Biochemist: The target is a DUF2188 domain-containing protein from Pseudonocardiaceae: MRGDVETYFEGGRWKNKVEGNDLASSSHLTKDDARTNGREMAIAHAVDHIVRDRDGTISEHEVYPRGRDPHTLPR

The starting nanobody, numbered sequentially like the target, is: QWQLVESGGGLVQAGGSLRLSCTASGFTLSTRVTGWYRQTAGNEREWVAFILTNGQTEYADSVKGRFTISRDNAKNTVYLQMNSLKPEDTAVYYCAAIDSDTLRFSWGQGTPVTVSS

Structural biologist: All structures and binding outcomes here are computed predictions, not measurements.

Biochemist: What does S100A, in the binder's CDR3, do?

Structural biologist: The modelled interface improves. Serine and alanine both hydrogen-bond to target R39 through their backbone, so that bond has no need of the hydroxyl. The contacts don't explain the gain, though a less polar side chain may suit the spot. This variant becomes the template, the design that further replacements are made on and compared with.

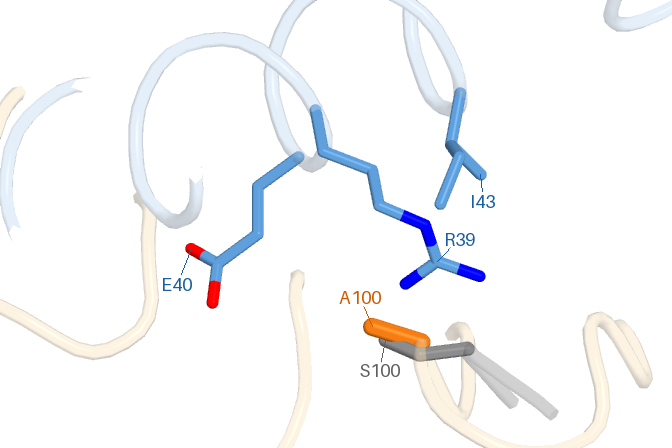
S100A is shown with target R39, E40 and I43, with the old side chain gray, the new one orange and the target residues blue. Throughout, dashed lines are the polar contacts of just the one model drawn; the discussion ignores those that don't recur across predictions.

Biochemist: And L52F, in CDR2?

Structural biologist: It improves the modelled interface. Leucine rests against E40 on the target's helix, while phenylalanine reaches both E40 and M41, so the broader ring probably covers the helix better. Elsewhere, binder E58 gains packing against target H45, binder Y37 loses its hydrogen bond to the backbone of target A44, and binder W107 leaves target L73. F52 joins the template.

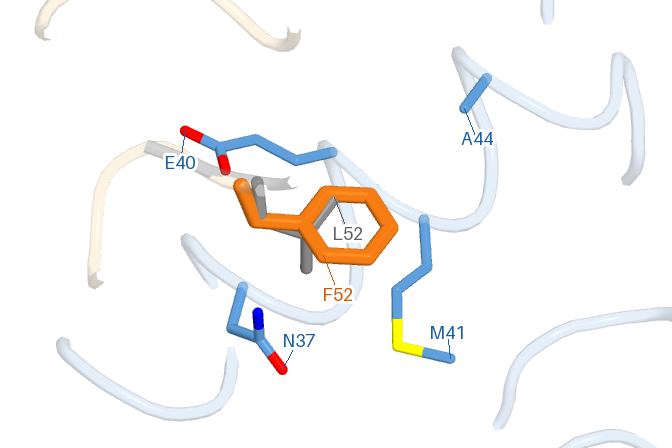
L52F is shown beside target N37, E40, M41 and A44.

Biochemist: What about arginine there, F52R?

Structural biologist: The modelled interface deteriorates sharply. The ring's packing on target E40 and M41 gives way to a complex with no reliable arrangement. Arginine could in principle pair with the glutamate, but a flexible, charged chain seems a poor substitute for a flat, nonpolar face. The template keeps F52.

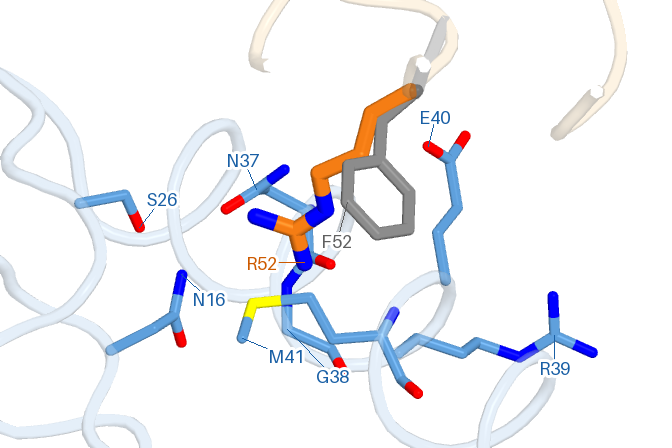
F52R is laid onto the template's pose, near target N37, R39, E40 and M41.

Biochemist: How does a different ring fare, with F52H?

Structural biologist: Histidine makes the modelled interface deteriorate. It still lies against target E40 and M41, and even adds a hydrogen bond to E40. My inference is that a smaller, polar ring costs more to take out of water than that bond repays. Phenylalanine stays.

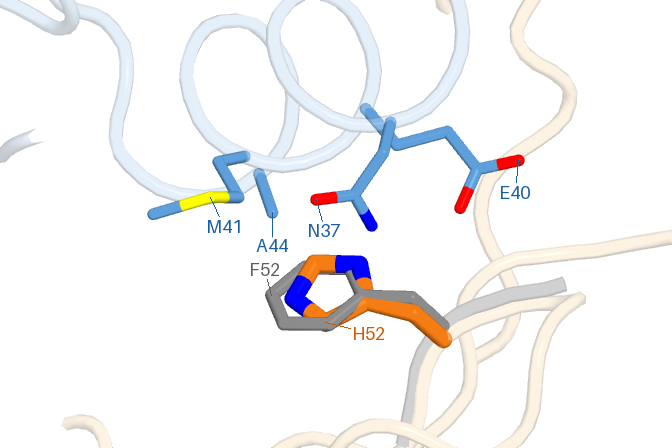
F52H appears with target N37, E40, M41 and A44.

Biochemist: Over in CDR3, what happens with L103F?

Structural biologist: The modelled interface deteriorates. Leucine sits against target I43 and Y64, and phenylalanine keeps both while adding target P65. The contacts alone don't account for the decline, although a rigid ring may fit this nonpolar patch less comfortably. Touching more residues need not mean a better fit, and L103 is retained.

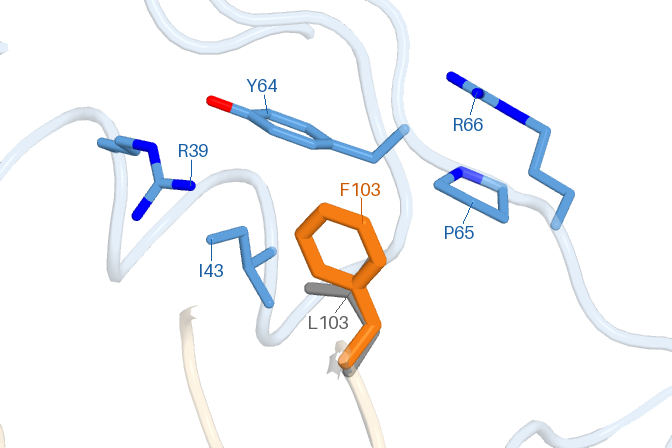
L103F is shown among target I43, Y64, P65 and R66.

Biochemist: What does V33W do in CDR1?

Structural biologist: It causes a large deterioration of the modelled interface. The small valine is in contact with target E40, whereas with tryptophan the binder cannot be placed with confidence. There is probably too little room beside the helix for an indole ring. The template keeps V33.

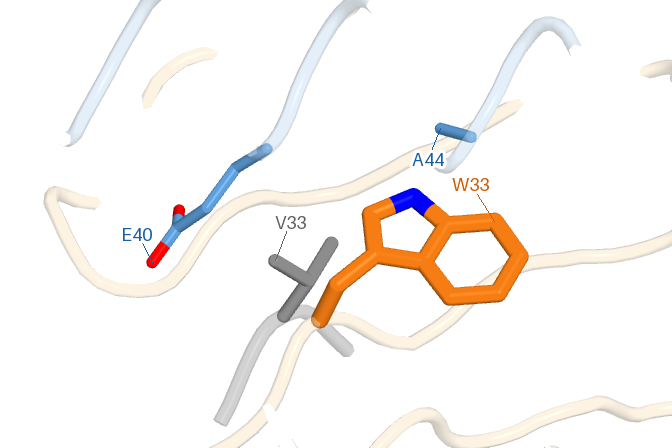
V33W is shown next to target E40 and A44.

Biochemist: Suppose CDR3 takes on a charge, through F105E.

Structural biologist: The modelled interface is about unchanged. Phenylalanine lies along T72, L73 and P74 in the target's terminal loop, while glutamate only grazes L73. Binder I98 also shifts its packing from target A44 to I43. Since giving up the ring costs so little, its loop contacts seem to contribute little. With no clear gain, F105 remains in the template.

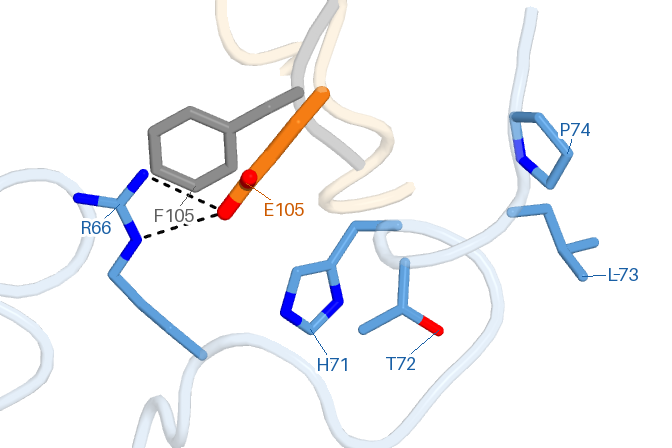
F105E appears alongside target T72, L73 and P74.

Biochemist: Back in CDR2, how does E58Y turn out?

Structural biologist: Here the modelled interface deteriorates badly. Glutamate both hydrogen-bonds to target H45 and leans against it, and the tyrosine variant has no dependable docking geometry. Tyrosine can form hydrogen bonds too, but its bulk and longer reach may prevent it from making this one. E58 stays.

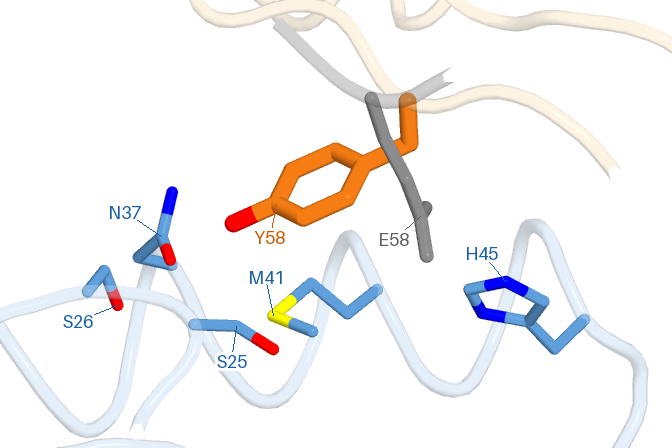
E58Y is shown with target N37, M41 and H45.

Biochemist: And reversing the charge, with E58K?

Structural biologist: The deterioration of the modelled interface is again large. No trustworthy pose emerges, so there are no new contacts to interpret. Lysine's charged amine cannot accept a hydrogen bond as a carboxylate does, which may make it an unsuitable partner for target H45. The replacement is dropped.

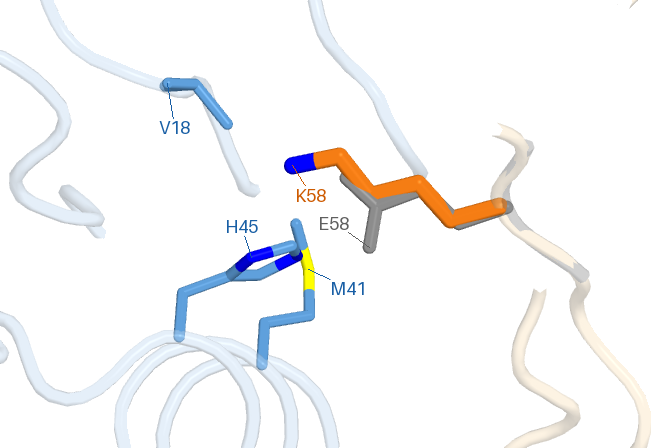
E58K is superimposed on the template's pose, with target V18, M41 and H45.

Biochemist: What comes of Q56L, also in CDR2?

Structural biologist: With leucine, the modelled interface improves. Glutamine only brushes target S25, S26, H28 and N37, and leucine makes similarly faint contact with the last three. Binder W107, in the framework, also picks up target P70. The local contacts offer no clear explanation, though leucine may be easier than an amide to shield from water at this edge. L56 is carried forward.

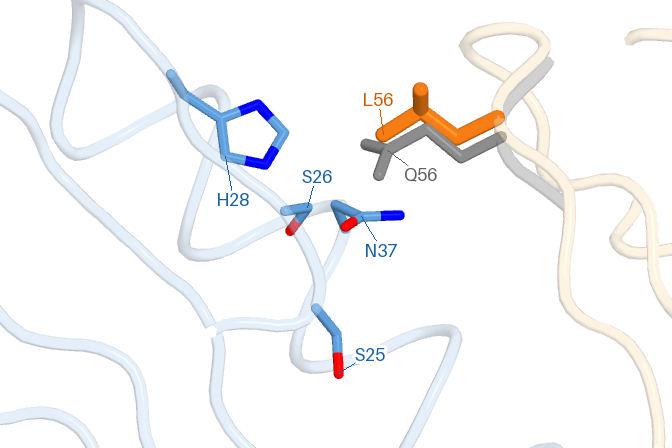
Q56L is shown near target S25, S26, H28 and N37.

Biochemist: On that template, what if position 52 returns to leucine, F52L?

Structural biologist: The modelled interface deteriorates. This time leucine touches both target E40 and M41, as phenylalanine does, while binder W107 loses target P70. Phenylalanine is thus preferred with either glutamine or leucine at binder position 56. Its advantage probably lies in how fully it covers these residues, since merely reaching M41 is not enough. F52 is kept.

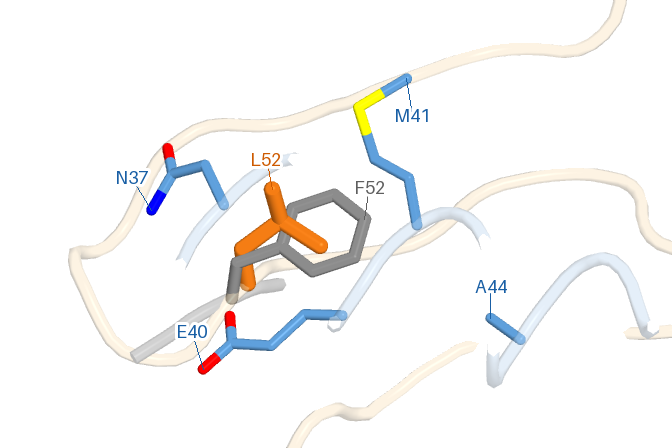
F52L appears beside target N37, E40, M41 and A44.

Biochemist: How about two replacements together, F50R/A100L, in CDR2 and CDR3?

Structural biologist: The pair improves the modelled interface. At binder position 50, phenylalanine contacts target A44 and H45, and arginine keeps only A44. At position 100, leucine preserves the backbone hydrogen bond to target R39 and adds packing against target E40. In the binder's framework, W47 loses target H45 and W107 loses target P70.

Leucine may cover more of the helix, and arginine may suit a partly exposed site, but neither is tested alone, so neither can take the credit. Both enter the template.

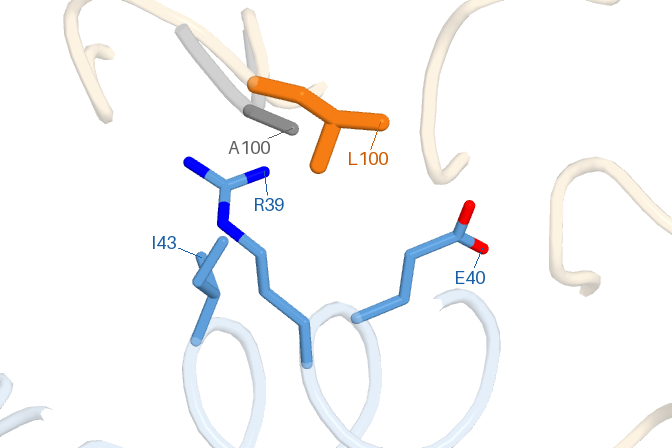
A100L is shown with target R39, E40 and I43.

Biochemist: And another pair across those loops, T53S/I98R?

Structural biologist: The modelled interface deteriorates severely. In the template, binder T53 nestles against target E40 and hydrogen-bonds to it through both backbone and side chain, while binder I98 meets target A44. The variant has no convincing bound arrangement. Burying arginine's charge could be costly, as could losing threonine's methyl group, but this variant cannot separate the two. Neither is adopted.

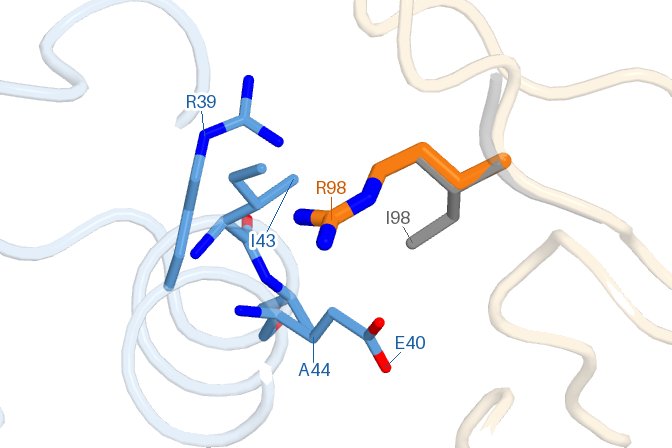
I98R is laid onto the template's pose, beside target R39, E40, I43 and A44.

Biochemist: What does I98Y do by itself?

Structural biologist: It makes the modelled interface deteriorate greatly. Isoleucine offers a compact, nonpolar surface to the methyl group of target A44, and with tyrosine the binder's placement becomes uncertain. A long, rigid ring may be hard to accommodate so close to the helix. I98 stays.

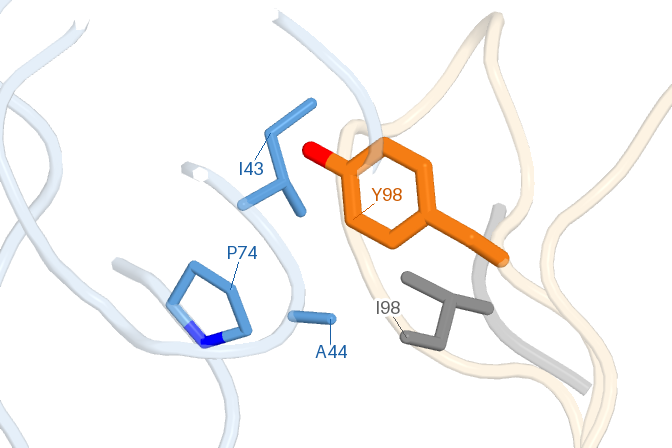
I98Y is shown with target I43, A44 and P74.

Biochemist: How does T53K fare in CDR2?

Structural biologist: The modelled interface suffers a steep deterioration. Lysine retains the backbone hydrogen bond and the packing with target E40, but threonine's side-chain hydrogen bond is gone, and no salt bridge appears despite the opposite charges. Binder W107 gains contact with target L73, without rescuing the variant. A short, well-placed hydroxyl seems to serve E40 better than a long cation, and the template keeps T53.

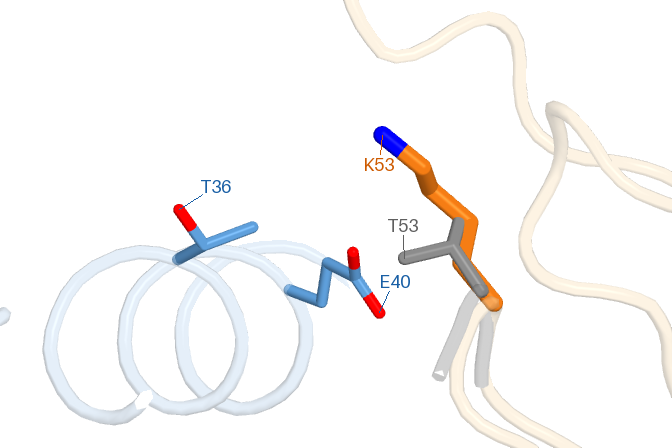
T53K appears next to target T36 and E40.

Biochemist: What about I98F, a ring without the hydroxyl?

Structural biologist: The modelled interface deteriorates heavily. Phenylalanine trades isoleucine's contact with target A44 for I43 and P74. Binder L103 comes away from target Y64, while binder N54 gains target N37. Since both aromatic replacements fare poorly, the ring's size and shape are a likelier cause than tyrosine's hydroxyl. Isoleucine is retained.

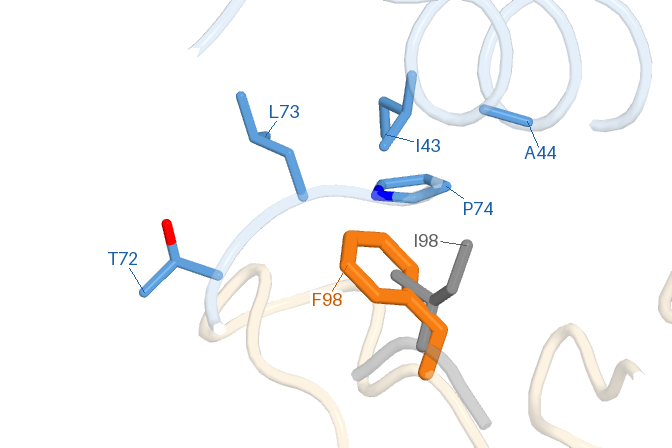
I98F is shown among target I43, A44, L73 and P74.

Biochemist: And a small polar residue in CDR2, E58T?

Structural biologist: That deteriorates the modelled interface by a wide margin. Glutamate's hydrogen bond to target H45 disappears, and threonine makes no lasting contact with the target, probably because it is too short. Taken with tyrosine and lysine, this suggests that the position needs both glutamate's reach and its carboxylate. E58 stays.

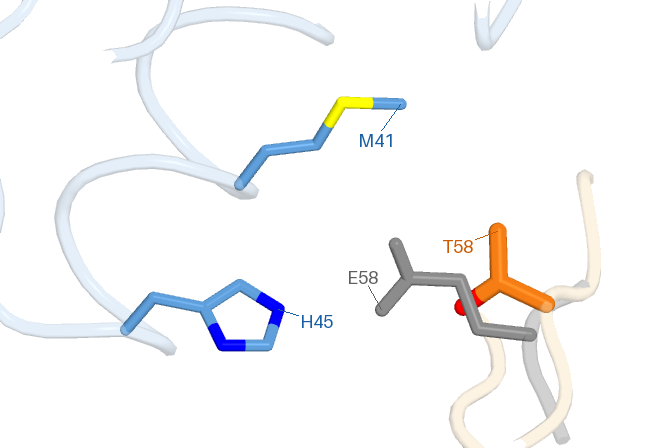
E58T is shown with target M41 and H45.

Biochemist: Which design ranks best overall?

Structural biologist: The template carrying F50R/L52F/Q56L/S100L relative to the start. Its modelled interface is greatly improved and is predicted with confidence. Its sequence is: QWQLVESGGGLVQAGGSLRLSCTASGFTLSTRVTGWYRQTAGNEREWVARIFTNGLTEYADSVKGRFTISRDNAKNTVYLQMNSLKPEDTAVYYCAAIDLDTLRFSWGQGTPVTVSS

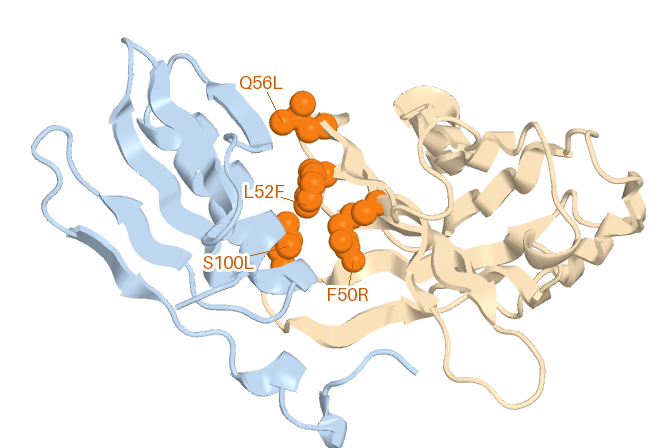
The whole final complex is shown with the target pale blue, the binder pale orange and the side chains that differ from the start as orange spheres.

Biochemist: So what does this target want from a binder?

Structural biologist: The predictions favor a close fit along the target helix from R39 to H45. Around target E40, they favor a small V33 on the binder, a nonpolar aromatic F52 that also covers target M41, and T53 with its hydrogen-bonding hydroxyl. Further along, they favor binder E58 bonded to target H45, aliphatic I98 against target A44, and L103 against target I43 and Y64.

Leucine is preferred to glutamine at binder position 56. Binder R50 and L100 are supported only as a pair, with the backbone at 100 holding target R39. The ring of binder F105, out on the target's loop, seems dispensable.

The predictions argue against tryptophan at binder position 33, aromatic rings at 98 or 103, polar or charged residues at 52, and giving up glutamate at 58. They also disfavor a positive charge at 52 or 53, even with the target's acidic E40 so close.